Computational Design of a Minibinder Against a Bacterial Adhesin Head Domain

The target is the auto-transporter adhesin head GIN domain-containing protein from the bacterium Lacinutrix, possibly one domain of the full sequence. Everything said here about structure and binding is computed, not measured.

Target sequence: MLKQSAYRDSVKQNINLIKMMDSVQMNVLKSNQVMSVFSKSKTVRIEIYDGGQLDGDRITLKANDKTLLTNFETKAEPKVVNLELNAKKTALVLTANNVGTMSTNTAVIEIFVDGQKIRALTNLKTNESTQVDLYLK

Starting binder, a 94-residue minibinder: QTYIRFQKGGGQIIFSLNQYKNGNGSGVVVLRPRLTEEIKKDPEAVKELLEDAEEFLEYLEELAENEEDEDVKEDLEDAIDLIEELVEELEALQ

In silico complex, binder last:
């Protein structure tokens, strides 16, 4: 039996990622990835909304040690979270609390930073997390 | 929106640089493997990720050296700094 490292097992999940990103026209975040974003400003606006069907998907969002949303049901109406970056790196971790009636929990995260809008679609199974790192320049 | 992607053996994406641009300027987003507890506990995984991170770093450095647009070059240097930090973290785990 060929044994593969935990790293190689993680990378195998990237099959079709290019096609998925091209299809949705935004970054796609699965549990095996981190997206890093750079900001000159201490203030960052985040909007989170449903990524597809309104099927009761719930998420928990943390910035470093601080919980920002707990078991929050995503809706078509964006949920706004404004952050003050008080460290060089802020780890924004989104955890899927459920998957509803679909096979995955999907949410769109829009990050407004330095006059730019950066979009990502999260695609997670129950209890999986993905991470966005916000770096203060 | 433009994707600059780094692929290794078998055509799998390991690191990705996504450059975005609008009328007010440009910037980059880096997608990289998540350094999970499962990877941290697996010495072979740490070694393999470190090797791939170092190769991506060399690739970014070559891109930055050849880049003529100062805004894009600055963005590439930010990506380089990020990957250097990852390399340092992985070296500390060995």
């Amino acid at each position: 039996m060929l044994k593969q490292s935990a790293y190689r097992d993680s990378v195998k999940q990237n099959i079709n990622l290019i096609k998925m990103m091209d299809s949705v026209q935004m970054n796609v975040l699965k549990s095996n990835q981190v997206m890093s974003v750079f900001s000159k400003s201490k203030t960052v606006r985040i909007e989170i909304y449903d990524g597809g069907q309104l099927d009761g998907d719930r998420i928990t969002l943390k910035a470093n040690d601080k919980t920002l949303l707990t078991n929050f049901e995503t809706k078509a109406e964006p949920k706004v979270v404004n952050l003050e970056l008080n460290a060089k790196k802020t780890a924004l971790v989104l955890t899927a609390n459920n998957v509803g009636t679909m096979s995955t929990n999907t949410a769109v995260i829009e990050i407004f930073v330095d006059g730019q809008k950066i979009r990502a679609l999260t695609n997670l199974k129950t209890n999986e997390s993905t991470q966005v790192d916000l770096y203060l320049k | 929106q433009t994707y600059i992607r780094f692929q290794k053996g078998g055509g799998q994406i390991i690191f990705s640089l996504n450059q975005y641009k609008n009328g007010n300027g440009s910037g980059v987003v880096v997608l990289r493997p998540r350094l999970t507890e499962e990877i941290k506990k697996d010495p072979e995984a740490v070694k393999e990720l470190l090797e791939d991170a170092e190769e991506f770093l060399e690739y970014l450095e070559e891109l930055a050296e050849n880049e003529e647009d100062e805004d894009v070059k600055e963005d590439l240097e930010d990506a380089i700094d990020l990957i250097e930090e990852l390399v340092e973290e992985l070296e500390a785990l060995q």

The target site combines greasy and polar surface. A helix offers Leu17, Ile18 and Met21, and a strand running from Gln33 to Ser36 offers an open edge. Around them lie Phe38, Ile118 and Tyr135, the charged residues Lys89, Asp133 and Lys137, and Tyr7 in a loop. In the starting model, binder strand 3 pairs backbone to backbone with that edge, strand 2 lies nearby, and helices 2 and 3 reach the rim.

Each mutant below is compared with the parent sequence, meaning the best design so far. Its changes are carried forward only if it is predicted to bind better.

1. The mutant with L49I should bind the target about as avidly as the parent sequence. Leu49, in binder helix 2, rests against target Tyr7, and Ile49 has no lasting contact. Binder Pro33 and Ile39 also lose Tyr7, while Arg5 gains Met21 and Gln7 gains Ile18. The greasy contact with Tyr7 probably contributes little here, or the new contacts make up for it.

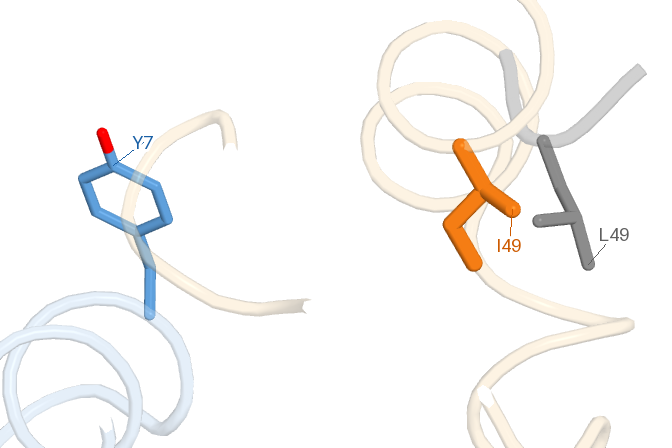
Close-up of L49I, with the old side chain in gray, the new one in orange and target residue Tyr7 in blue. Each close-up shows one of several predicted models, with close polar atoms joined by dashes; a bond that most other predictions lack is treated as absent in the text.

2. Q1L/R5M in the binder is expected to leave affinity for the target about the same. In the parent sequence Gln1 touches nothing lasting, and Arg5, in strand 1, forms a salt bridge with target Asp22. Leu1 now meets Met26 and Met5 meets Met21. Hydrophobic contact may offset the lost charge pair, though the two changes are not separated.

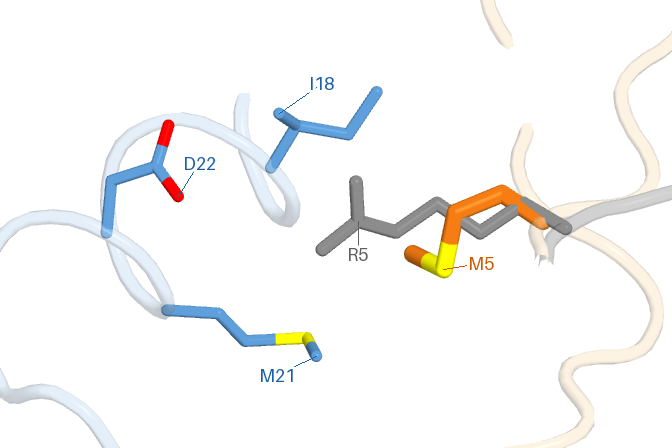
Close-up of R5M beside target residues Ile18, Met21 and Asp22.

3. The Y3I variant shows essentially unchanged predicted binding to the target. Position 3 is in a binder loop, and neither Tyr3 nor Ile3 keeps a lasting contact. Elsewhere binder Val28 loses target Phe38, while Asp75 gains it and Glu74 forms a salt bridge with Lys40. With no contact at stake, a neutral result is unsurprising.

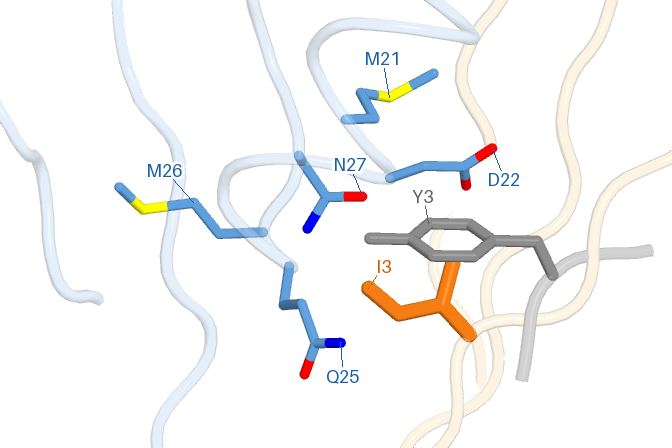
Close-up of Y3I, with target residues Met21, Asp22, Gln25, Met26 and Asn27.

4. One would expect the R34Q/D52N variant, compared with the parent sequence, to bind the target about as tightly. Arg34 follows strand 3. Gln34 keeps its backbone pairing with target Asn32 but loses the side chain's hydrogen bond to the backbone of Ser129. In helix 2, Asp52 hydrogen-bonds to Tyr7, and Asn52 does not. The salt bridge between binder Arg32 and target Asp133 also disappears. These polar links seem individually dispensable, perhaps because the backbone pairing survives.

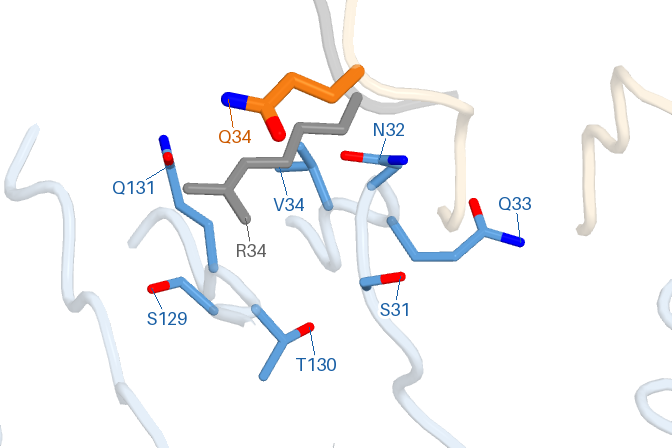
Close-up of R34Q near target residues Ser31, Asn32, Gln33, Val34, Ser129, Thr130 and Gln131.

5. Where V29S/R34Y is made, this binder's predicted affinity slips badly. Val29, in strand 3, touches target Met35 and Ile118, whereas Ser29 keeps only Ile118. Tyr34 retains the backbone pairing with Asn32 but, like Gln34 before it, loses the bond to Ser129. A small polar serine probably suits this greasy spot poorly, but the pair does not show which change does the harm.

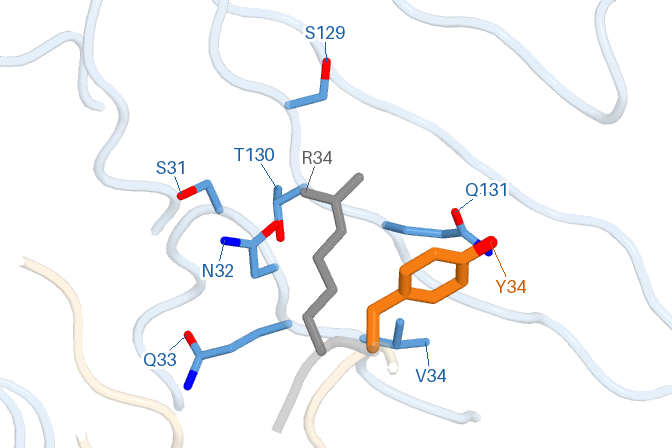
Close-up of R34Y, with target residues Ser31, Asn32, Gln33, Val34, Ser129, Thr130 and Gln131.

6. The mutant with I13V/E48Q should bind the target about as avidly as the parent sequence. Ile13, in strand 2, rests on target Ile18 and uses its backbone to hydrogen-bond with Asn14; Val13 makes only slight contact with Ile18. In helix 2, Glu48 forms a salt bridge with target Arg8, which uncharged Gln48 cannot do. Binder Asn24 gains a hydrogen bond to the backbone of Gly115, and Asp75 gains Phe38, which may balance the losses.

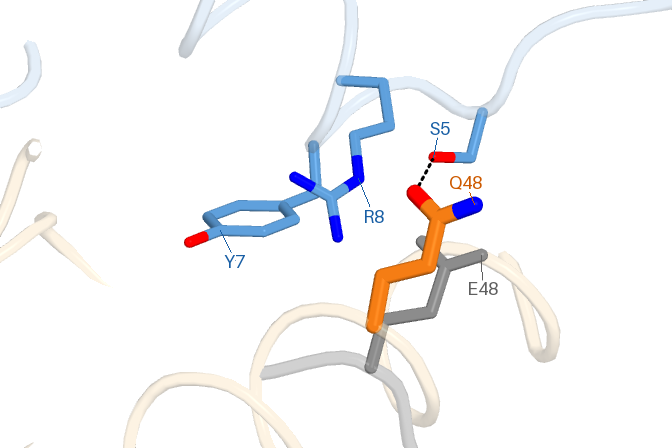
Close-up of E48Q beside target residues Ser5, Tyr7 and Arg8.

7. E48D in the binder is expected to leave affinity for the target about the same. Asp48 keeps everything Glu48 has: the hydrogen bond to target Ser5, the salt bridge with Arg8 and the contact with Tyr7. Both side chains are acidic, so the shorter one can plausibly do the same job.

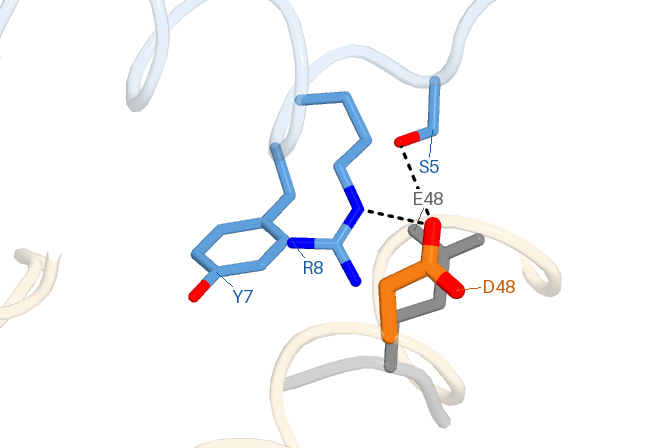
Close-up of E48D, with target residues Ser5, Tyr7 and Arg8.

8. The P33F/E85V variant shows much reduced predicted binding to the target. Pro33, at the end of strand 3, touches target Tyr7; Phe33 touches Tyr7, Ser10 and Asn32. Position 85, in helix 3, has no lasting contact before or after. Binder Ile39 and Asp42 let go of the target's Ala6 and Tyr7 region. The larger ring may crowd this spot, but the contacts alone do not account for so large a drop.

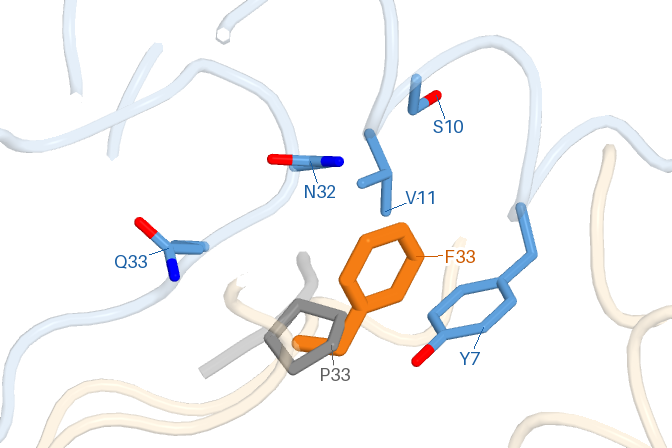
Close-up of P33F among target residues Tyr7, Ser10, Val11, Asn32 and Gln33.

9. One would expect the I13V variant, compared with the parent sequence, to bind the target about as tightly. Val13 still rests on target Ile18 but loses the backbone hydrogen bond to Asn14. Binder Glu74 gains salt bridges with Lys40 and Lys137, while Val28 loses Phe38. Valine is a slightly smaller hydrophobic residue, which fits the small effect.

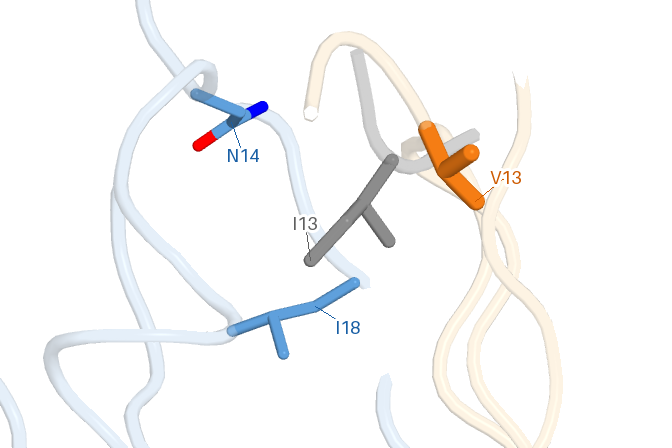
Close-up of I13V, with target residues Asn14 and Ile18.

10. Where I39V/D52S is made, this binder's predicted affinity is roughly preserved. Ile39, in helix 1, touches target Ala6 and Tyr7, and Asp52 hydrogen-bonds to Tyr7; Val39 and Ser52 hold neither contact. The binder also shifts on the target, and Glu74 gains a salt bridge with Lys137. That new charge pair may compensate for the losses around Tyr7.

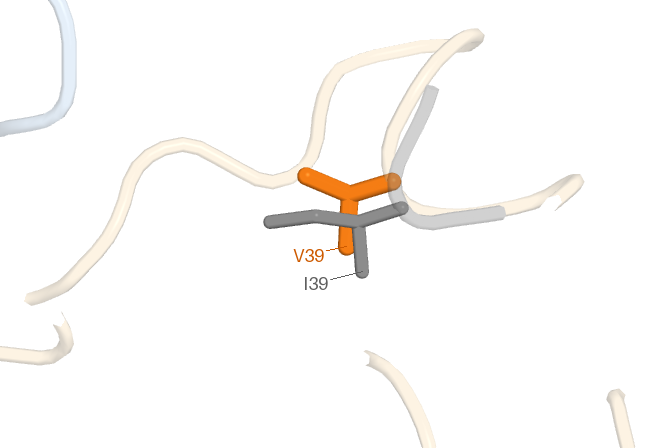
Close-up of I39V, with the old binder laid onto the new pose and no target residue near enough to be drawn.

11. The mutant with L31A/E48F should bind the target less avidly than the parent sequence. Leu31, in strand 3, rests on target Met35, while Ala31 only grazes Gln33, Val34 and Met35. Phe48 keeps Tyr7 but gives up the salt bridge with Arg8. Alanine probably offers too little greasy surface at position 31, though the paired change leaves this unproven.

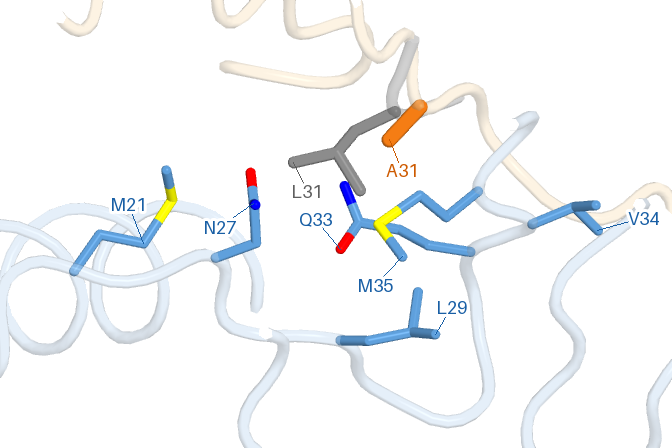
Close-up of L31A near target residues Met21, Asn27, Leu29, Gln33, Val34 and Met35.

12. R32M/P33Y in the binder is expected to lower affinity for the target. Arg32, in strand 3, forms a salt bridge with target Asp133 despite having the like charge of Lys89 nearby. Met32 keeps the backbone pairing with Val34 but cannot replace the charge pair. Tyr33 leaves Tyr7 for Asn14, Asn32 and Gln33. Lost charge pairing and a bulkier residue 33 are both possible causes, and the pair does not separate them.

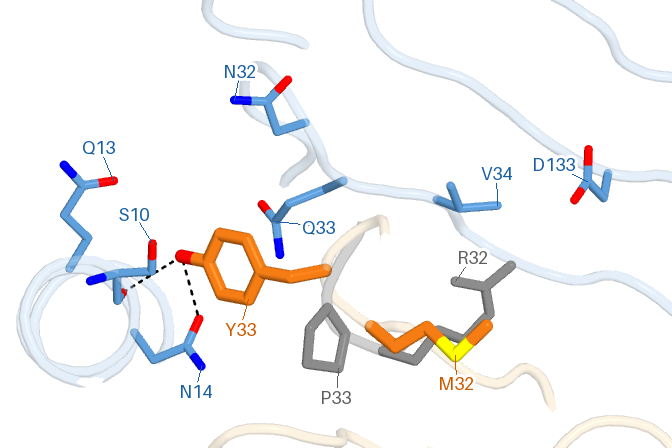
Close-up of R32M and P33Y, with target residues Ser10, Gln13, Asn14, Asn32, Gln33, Val34 and Asp133.

13. The L31W variant shows much reduced predicted binding to the target. Leu31 touches Met35 alone, whereas Trp31 touches Leu17, Asn27, Val28, Leu29, Gln33 and Met35. More contact does not mean a better fit: the large ring system is probably too bulky for this place, though the contact list does not show the strain directly.

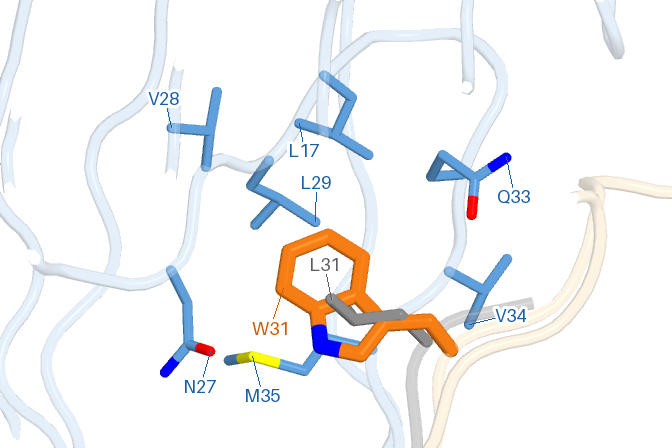
Close-up of L31W among target residues Leu17, Asn27, Val28, Leu29, Gln33, Val34 and Met35.

14. One would expect the N18Q variant, compared with the parent sequence, to bind the target more tightly. Asn18, in strand 2, hydrogen-bonds to target Asn27, and Gln18 does the same with a longer side chain of the same polar kind. Binder Asn24 gains the backbone of Gly115 and Asp75 gains Phe38, but I13V/E48Q gains both without improving, so the contacts do not settle the cause. N18Q joins the parent sequence.

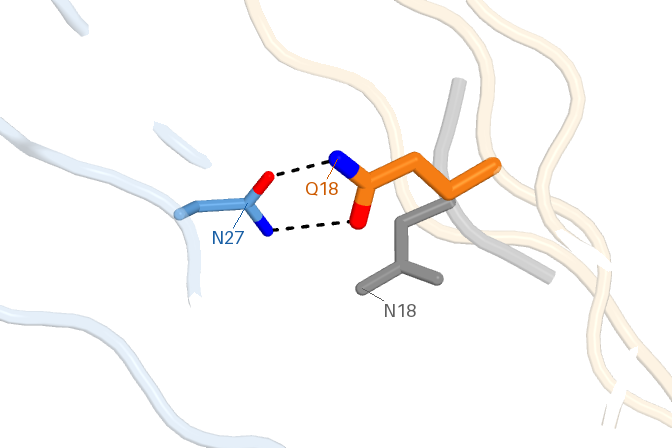
Close-up of N18Q, with the old binder laid onto the new pose beside target residue Asn27.

15. Where R5I/K8F is made, this binder's predicted affinity climbs. Arg5 now only grazes target Met21, and Lys8, also in strand 1, touches nothing lasting; neither Ile5 nor Phe8 has a steady contact. The binder shifts, Tyr3 reaches Ile18 and Asp78 forms a salt bridge with Lys137, while Arg34 loses Ser129. The new charge pair may help, but the contacts do not credit either change. Both join N18Q in the parent sequence.

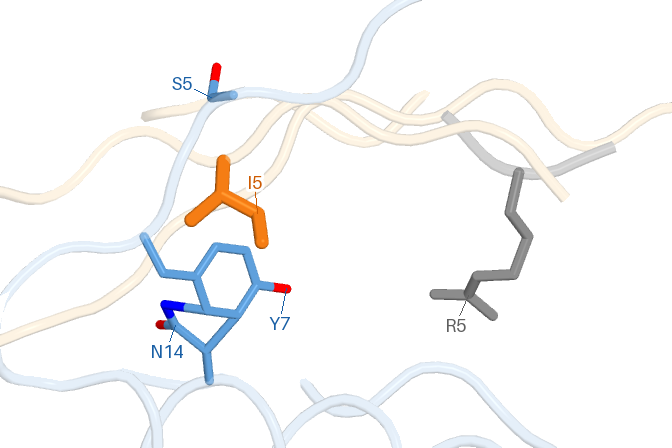
Close-up of R5I, with the old binder laid onto the new pose near target residues Ser5, Tyr7 and Asn14.

16. The mutant with Y20I/E55D should bind the target less avidly than the parent sequence. Tyr20, in strand 2, rests on target Gln116; Ile20 touches Gln116 and Ile118. In helix 2, Asp55 gains a salt bridge with Lys3. Yet the binder shifts, and Ile14 loses its backbone hydrogen bond to Gln33 while Leu31 loses Asn27. Those losses may outweigh the gains, with neither change singled out.

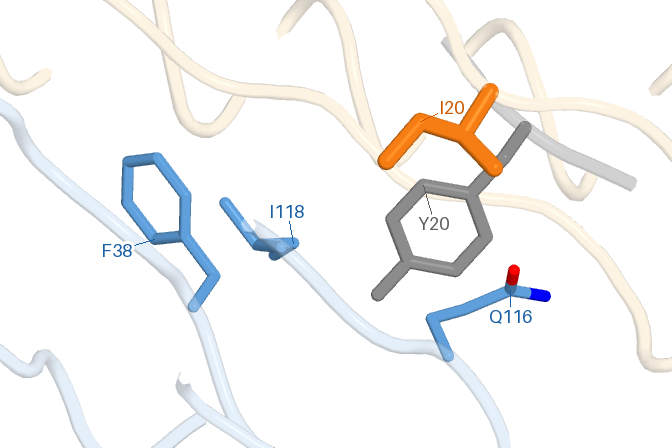
Close-up of Y20I, with target residues Phe38, Gln116 and Ile118.

The best design is therefore the starting binder with N18Q, R5I and K8F, and it is predicted to bind far better than the start.

Final binder: QTYIIFQFGGGQIIFSLQQYKNGNGSGVVVLRPRLTEEIKKDPEAVKELLEDAEEFLEYLEELAENEEDEDVKEDLEDAIDLIEELVEELEALQ

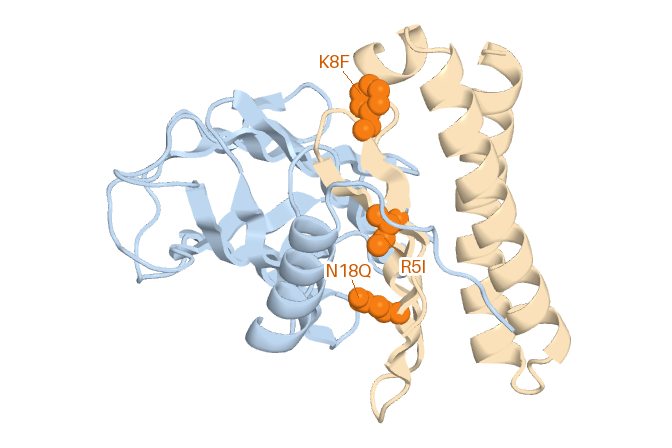
The whole final complex, with the target in pale blue, the binder in pale orange and the side chains that differ from the start as orange spheres.

What does this target want from a binder? The predictions favor a strand that pairs with the target's Asn32 to Ser36 edge, here through binder residues 30, 32 and 34. Position 31 favors a mid-sized hydrophobic residue: tryptophan alone is costly, and alanine does poorly in a pair. Valine at 29 suits Met35 and Ile118, and serine there is suspect. Arginine at 32 can pair with Asp133, though that link is also lost in a mutant that holds its affinity. Proline at 33 is the cautious choice, since phenylalanine and tyrosine both appear in weaker pairs.

In strand 2, glutamine at 18 is favored for reaching Asn27, position 13 accepts isoleucine or valine, and tyrosine at 20 is best kept. On helix 3, the final model places acidic residues 75 and 78 by Lys137 and Leu82 against Phe38 and Tyr135, though none of these was varied. The rim near Tyr7 is forgiving: positions 49 and 48 tolerate conservative changes, and position 52 tolerates small polar residues within pairs. Positions 5 and 8 favor isoleucine and phenylalanine together, for reasons the contacts leave open. The main things to avoid are excess bulk at 31 and, more tentatively, aromatic rings at 33 and lost greasy surface at 29.